The target was a bacterial arsenate reductase, an enzyme that reduces arsenate to arsenite. The site combined loops rich in arginine and lysine with two helical segments, one presenting glycine and threonines and the other a pair of aspartates.

Target sequence: MTRIYHNPRCGTSRTVLQALQEHGENPEIIEYLKTPPSRDELLRLIADAGLSVRQAVRSKEALYQELKLDDPAVDDERLVAAMLEHPVLINRPFVVTGRGTRLCRPADVLQDIL

Starting binder, a 69-residue helical miniprotein: MLSEEEEREYRRRMRAELSEIIDILHMALIAVMRIMRRYGLENNRNYKKIEDILDDLDDLAESLYDELA

Computed backbone of the complex, before any changes:
């Protein structure tokens, strides 16, 4: 079963969704800004994608600097809590297919799990 | 003079048209990156620059969406 954690305002996220549909997938579209993942779901996405927690955070958000998350002393638990409280901090798009999970940035990373 | 409904429809159409063009630019830059990877250039400094441009296109798309909402 294919899922995309989608931000329709994000060009990368739209490009990945289009590629999934063109490949013949019918993905479940989760707009994570409206329907945020649970803590367990977020941790599973990060682990399955082979990422550190810090790699899953969108560092270009103004809130990233405002909360001082760029300090390397900030541990994973704090980063996870920040993403759960402020879903805009979750990088995107995460995609789950029958072949795996990836953060598809750039969009071509999707090819690893098609 | 446009009604409120007509003005919302106009803005919606404008956002859709701009998003379509931005998505084409995004796909074109991804194709450049694919070519660079095919020739072993994924560690080239310009590959990273293209990644930065793609991130900037995402920022631009969101900014345009907000301004035209």

In the starting model, the binder's first helix made salt bridges from Asp23 to target Arg14 and from Arg34 and Arg37 to target Asp108. Its second helix turned a run of acidic residues toward target Arg9, Arg58, Lys60, Arg92 and Arg105. All structures and binding effects here, however plausible, were computed and not measured. Each candidate carried mutations in the binder and was compared with its parent, the best design up to that point.

The first candidate, Asp23 to Thr with Glu62 to Trp, was predicted to bind worse. In the parent, Asp23 paired with target Arg14, while Glu62 paired with target Arg92 and hydrogen-bonded to target Asn7. The candidate could not be placed reliably on the target, so the loss of these charge pairs was only a possible explanation.

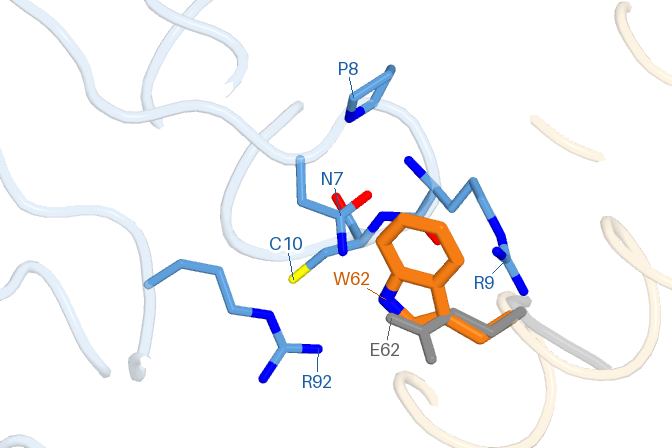
Glu62 to Trp laid onto the parent's pose, with the old side chain gray, the new one orange and target residues, including Asn7, Arg9 and Arg92, blue. Here and below, any dashes link polar atoms that lie close in one sampled model; some don't hold up in repeat predictions, and the text doesn't count them.

Combining Arg34 to Ser, Asp58 to Trp and Ala61 to Gln sent computed binding sharply down and left no dependable model. Asp58 had hydrogen-bonded to the backbone of target Gly11 and Thr12 and paired with target Arg105. A bulky indole probably fitted poorly so near the target backbone, although the other two mutations may have contributed.

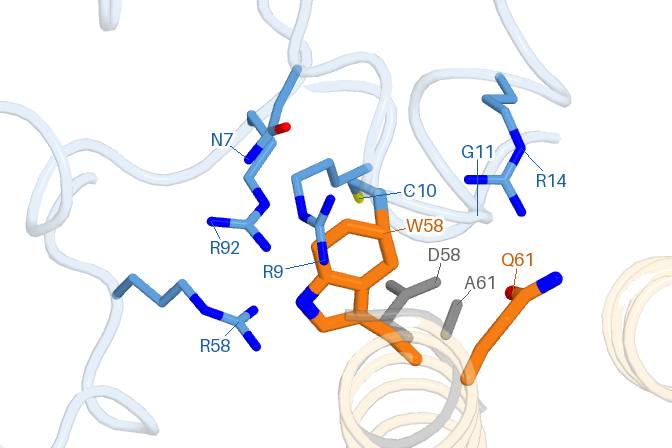
Asp58 to Trp and Ala61 to Gln, with target Arg9, Cys10, Gly11 and Arg14.

For Asp58 to Asn with Tyr65 to Phe, the predicted effect was strongly negative, and the binding geometry was uncertain. Asparagine replaces one hydrogen-bond acceptor with a donor, which may have suited the backbone at target Gly11 and Thr12 poorly. That could not be separated from removing the hydroxyl of Tyr65, a residue that had rested against target Arg9.

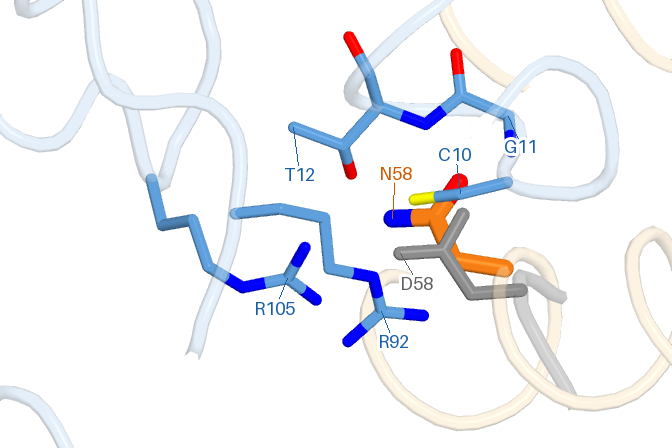
Asp58 to Asn on the parent's pose, with target Gly11, Thr12 and Arg105.

With Arg37 to Lys and Asp55 to Glu, computed binding went up. Lys37 kept the salt bridge to target Asp108. Asp55 had paired only with target Arg105, whereas the longer Glu55 also bridged to target Lys60, which lost its pairing with binder Asp56. The added reach may have helped, though neither mutation was tested alone. This candidate became the parent.

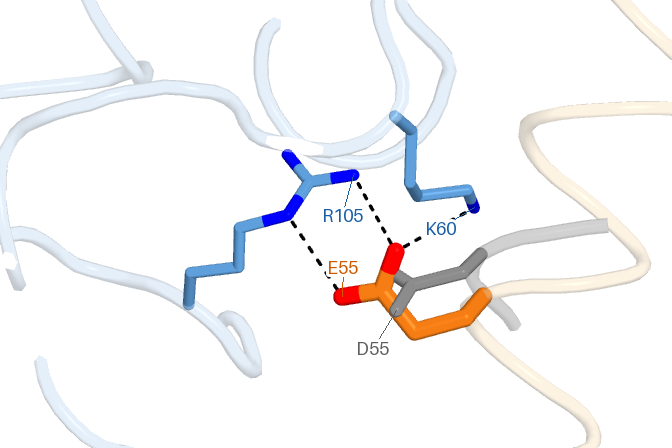
Asp55 to Glu, with target Lys60 and Arg105.

Tyr65 to Asp, made alone, was predicted to bind better. Packing of the ring against target Arg9 gave way to a salt bridge, suggesting that this arginine was better served by a carboxylate. Binder Ser19 also gained a hydrogen bond to target Arg14. The mutation was kept.

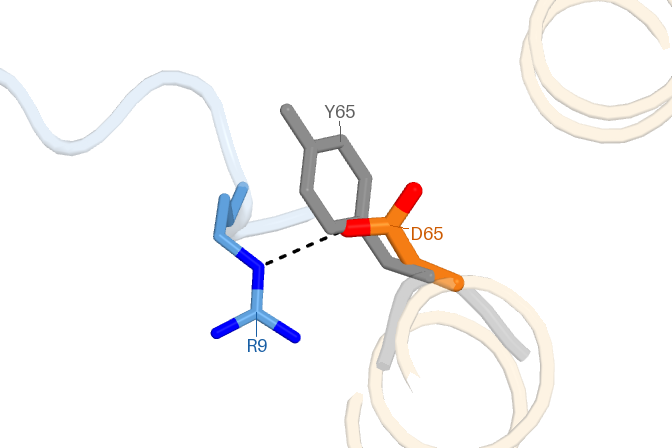
Tyr65 to Asp, with target Arg9.

Ile30 to Thr, together with the reversion of Lys37 to Arg, had a positive predicted effect. Thr30 retained contact with target Ala107 and Asp108 and added target Thr15. Arg37, with its broad guanidinium group, engaged both target Asp108 and Asp112, where lysine had reached only the former. Binder His26 also gained hydrogen bonds to target Thr12 and Thr15. Both mutations were carried forward.

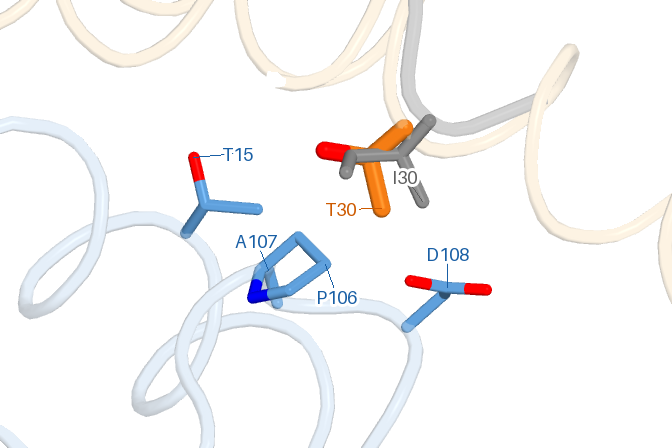
Ile30 to Thr, with target Thr15, Pro106, Ala107 and Asp108.

The next candidate carried His26 to Met, Met33 to Ala and Glu51 to Ala, and its computed binding rose. Met26 lay against target Gly11 without the histidine's hydrogen bonds, Ala33 touched target Asp108 but no longer Pro106, and Ala51 stayed against target Pro106. These thinner contacts did not explain the gain, though smaller side chains may have eased crowding, and binder Arg37 now reached target Val109. All three mutations entered the parent.

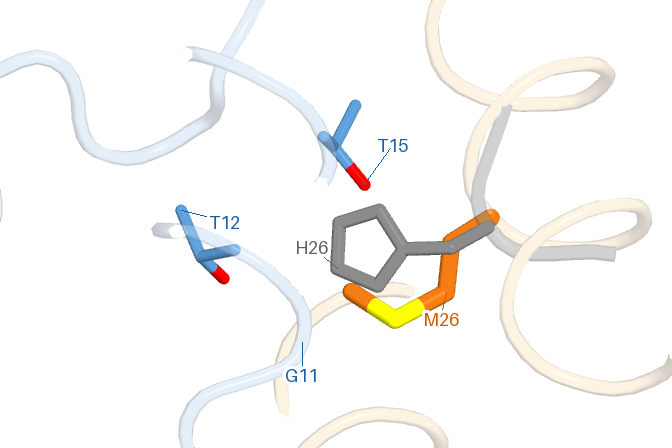
His26 to Met, with target Gly11, Thr12 and Thr15.

Ser19 to Ile with Asp58 to Ser was predicted to bind better. Binder residue 19 only grazed target Arg14 in either form. Ser58 kept a hydrogen bond to the backbone of target Gly11 while giving up the links to target Thr12 and Arg105. A charge at position 58 thus appeared dispensable when a small polar group took its place. Both mutations were retained, with their separate shares unknown.

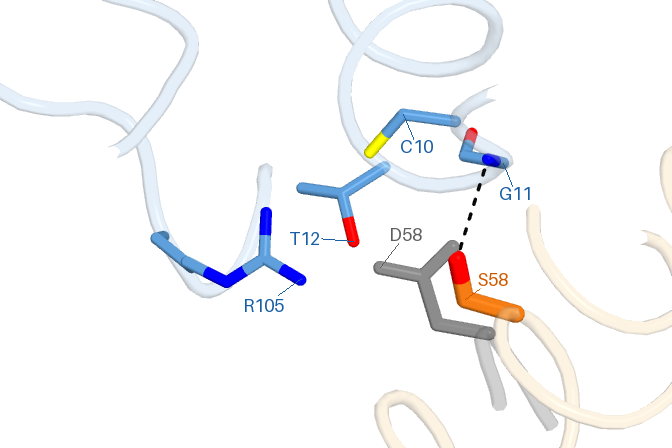
Asp58 to Ser, with target Cys10, Gly11, Thr12 and Arg105.

Changing Ala51 to Gln lowered computed binding. Either side chain rested on target Pro106, but binder Arg37 lost its contact with target Val109. The longer glutamine may have kept the binder from settling as closely against this patch, and the parent kept its alanine.

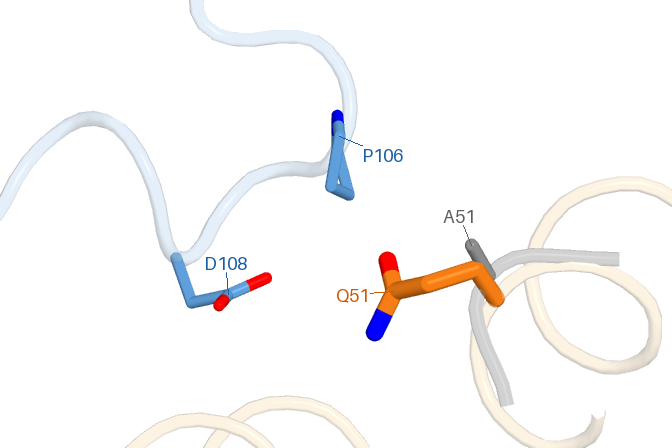
Ala51 to Gln, with target Pro106 and Asp108.

A candidate with Met27 to Thr, Ala33 to Tyr and Asp66 to Trp was predicted to bind far worse. Thr27 lost the methionine's contact with target Gln18, and Trp66 leaned on target Arg9 in place of a salt bridge. Tyr33 added contact with target Pro106, while binder Tyr47 lost its hydrogen bond to target Asp108. New salt bridges elsewhere, including one from binder Arg34 to target Asp108, evidently did not compensate.

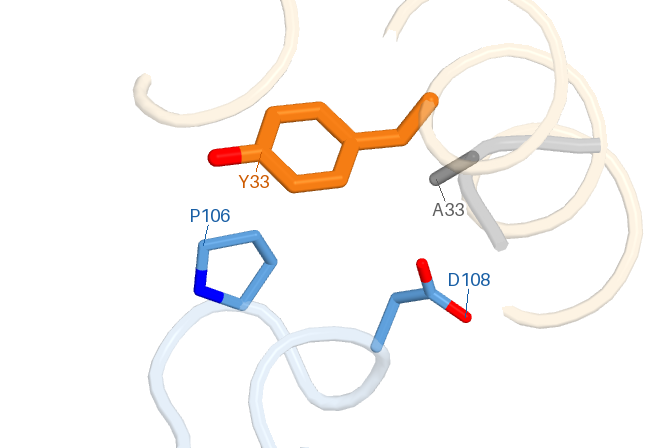
Ala33 to Tyr, with target Pro106 and Asp108.

Ala51 to Val with Glu55 to Ile had a large negative predicted effect and yielded no trustworthy complex. Isoleucine could not reproduce the salt bridges from Glu55 to target Lys60 and Arg105, and the branched valine may have crowded target Pro106.

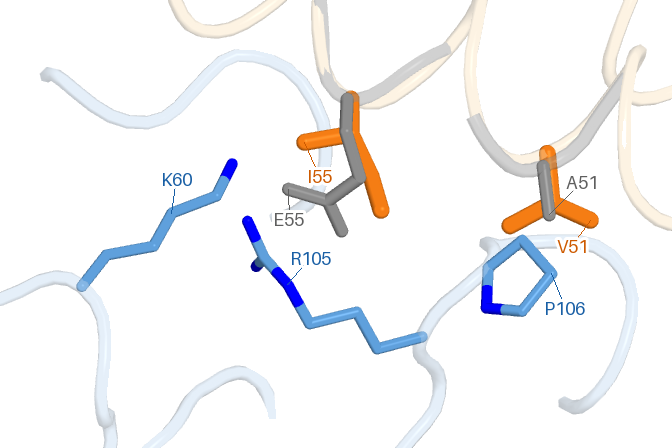
Glu55 to Ile and Ala51 to Val on the parent's pose, with target Lys60, Arg105 and Pro106.

When Met27 to Thr was paired with Ser58 to Leu, computed binding fell steeply, and the binder's placement was unresolved. In the parent, Met27 touched target Gln18 and Ser58 bonded to the backbone of target Gly11. Leucine is larger and has no hydroxyl, so the result was consistent with a tight polar site at position 58, although the change at position 27 could also have mattered.

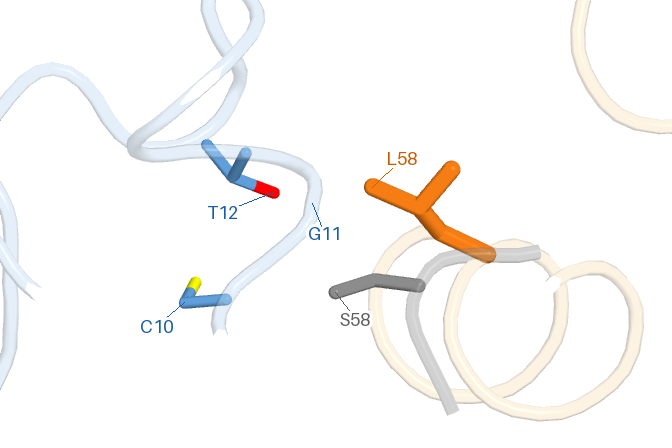
Ser58 to Leu, with target Cys10, Gly11 and Thr12.

Ala33 to Lys, Glu55 to Trp and Asp66 to Trp together were predicted to bind much worse. No reliable structure emerged, but the tryptophans removed carboxylates that had paired with target Lys60, Arg105 and Arg9. Any attraction between Lys33 and target Asp108 was apparently insufficient to offset the changes.

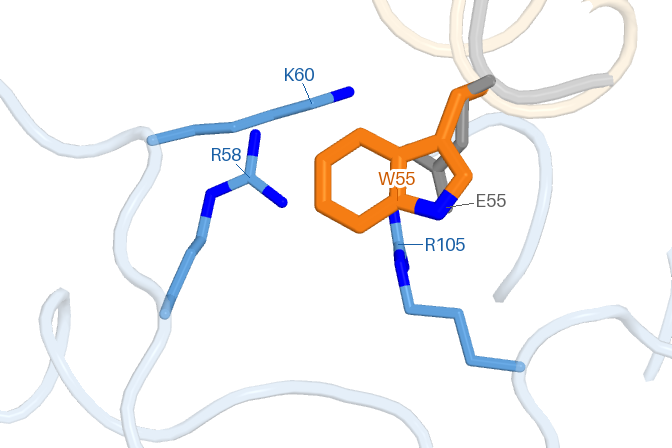
Glu55 to Trp on the parent's pose, with target Arg58, Lys60 and Arg105.

With Asp23 to Pro, Asp59 to Ala and Ala61 to Gly, computed binding went far down. The salt bridges from Asp23 to target Arg14 and from Asp59 to target Lys60 disappeared, as did the slight contact of Ala61 with target Arg14. Proline and glycine also tend to destabilize helices, which may have added to the cost.

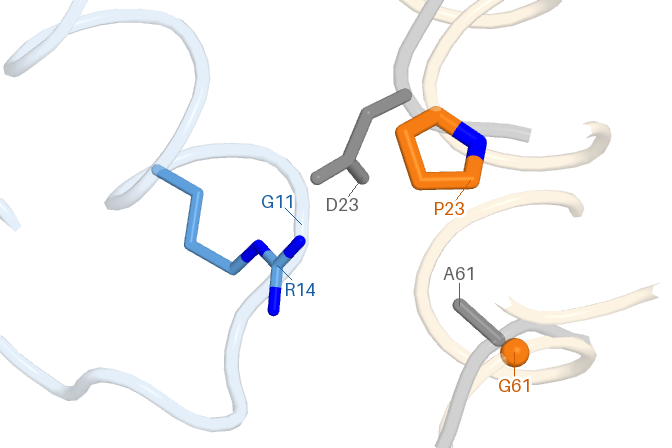
Asp23 to Pro and Ala61 to Gly, with target Gly11 and Arg14.

Ala28 to Gly with Glu42 to Asn left computed binding essentially unchanged. Neither position, one in the first helix and one in the loop, held a lasting contact with the target before or after. Binder Arg37 gained a hydrogen bond to the backbone of target Asp108 without evident benefit, and the parent stood.

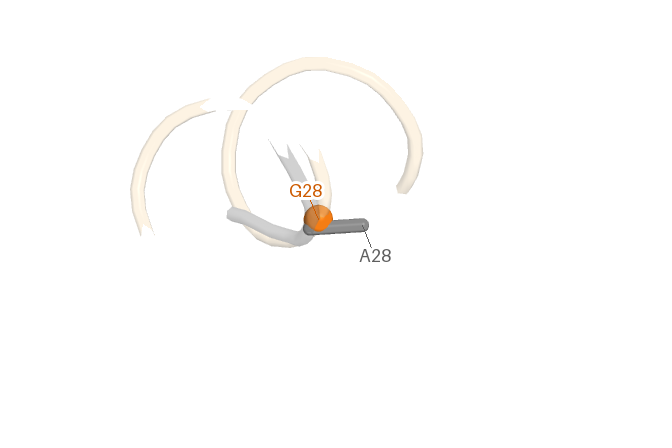
Ala28 to Gly, with no target residue near enough to be drawn.

Ala28 to Gly was then combined with Asn46 to Thr, and the predicted effect was neutral. Binder position 46, in the second helix, likewise did not engage the target with either side chain, which probably explained the tolerance. Neither mutation was adopted.

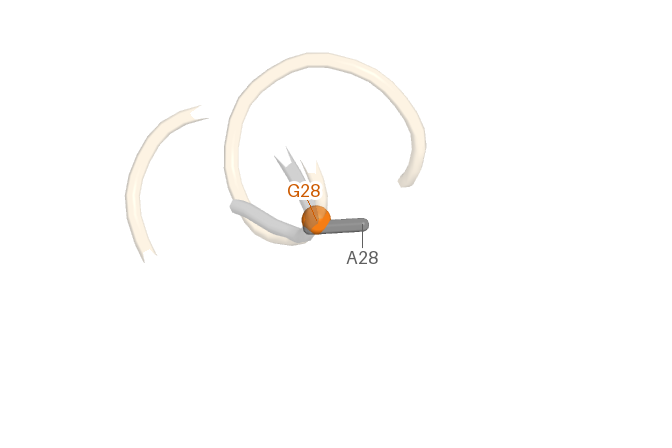
Ala28 to Gly in this candidate, with no target residue within drawing range.

Asp23 to Tyr with Asp66 to Gln was predicted to bind far worse. Tyr23 lay against target Gly11 and Arg14 but could not replace the salt bridge to that arginine, and Gln66 lost hold of target Arg9. Neutral side chains seemed poor substitutes for carboxylates opposite these arginines.

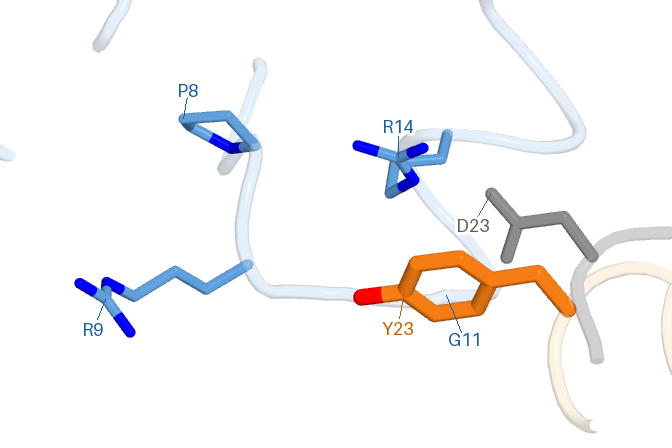
Asp23 to Tyr, with target Pro8, Arg9, Gly11 and Arg14.

For Leu54 to Val with Asp59 to Glu, computed binding went down. Val54 lost the leucine's marginal contact with target Pro106, and Glu59 paired with target Arg58 instead of Lys60. The switch of partner, or valine's weaker preference for helices, may have outweighed a new hydrogen bond from binder Ser58 to the backbone of target Thr12.

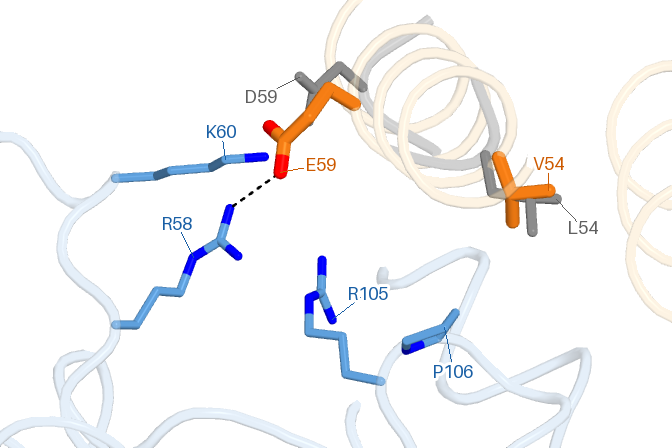
Asp59 to Glu and Leu54 to Val, with target Arg58, Lys60, Arg105 and Pro106.

The best design overall was the candidate that introduced Ile19 and Ser58, and it also differed from the start by Met26, Thr30, Ala33, Ala51, Glu55 and Asp65. It was predicted to bind far better than the starting design, and its interface was modelled with confidence.

Final sequence: MLSEEEEREYRRRMRAELIEIIDILMMALTAVARIMRRYGLENNRNYKKIADILEDLSDLAESLDDELA

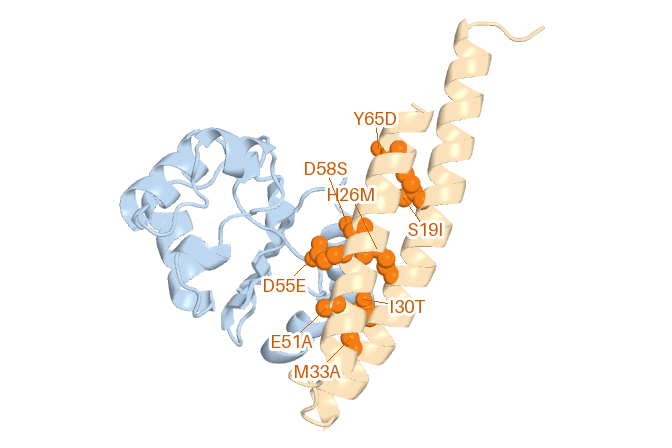
The whole final complex, with the target pale blue, the binder pale orange and side chains that differ from the start as orange spheres.

Taken together, the predictions favored acidic binder residues opposite the target's basic ones: Asp23 for target Arg14, Glu55 for target Lys60 and Arg105, Asp59 for target Lys60, and Glu62, Asp65 and Asp66 around target Arg9. At the target's acidic patch, they favored binder Arg37 spanning Asp108 and Asp112, with binder Tyr47 hydrogen-bonding to the former. Binder Met26, Met27 and Thr30 supplied packing against target Gly11, Gln18 and Thr15, respectively. Small side chains were preferred at binder positions 33 and 51, where alanines met target Asp108 and Pro106, and at 58, where serine bonded to the target backbone.

Mostly on the evidence of combined mutations, the predictions disfavored bulky residues at those three positions, neutral replacements for the acids at binder positions 23, 55, 59, 62 and 66, and helix-breaking residues at the interface. Mutations away from the target brought no predicted gain.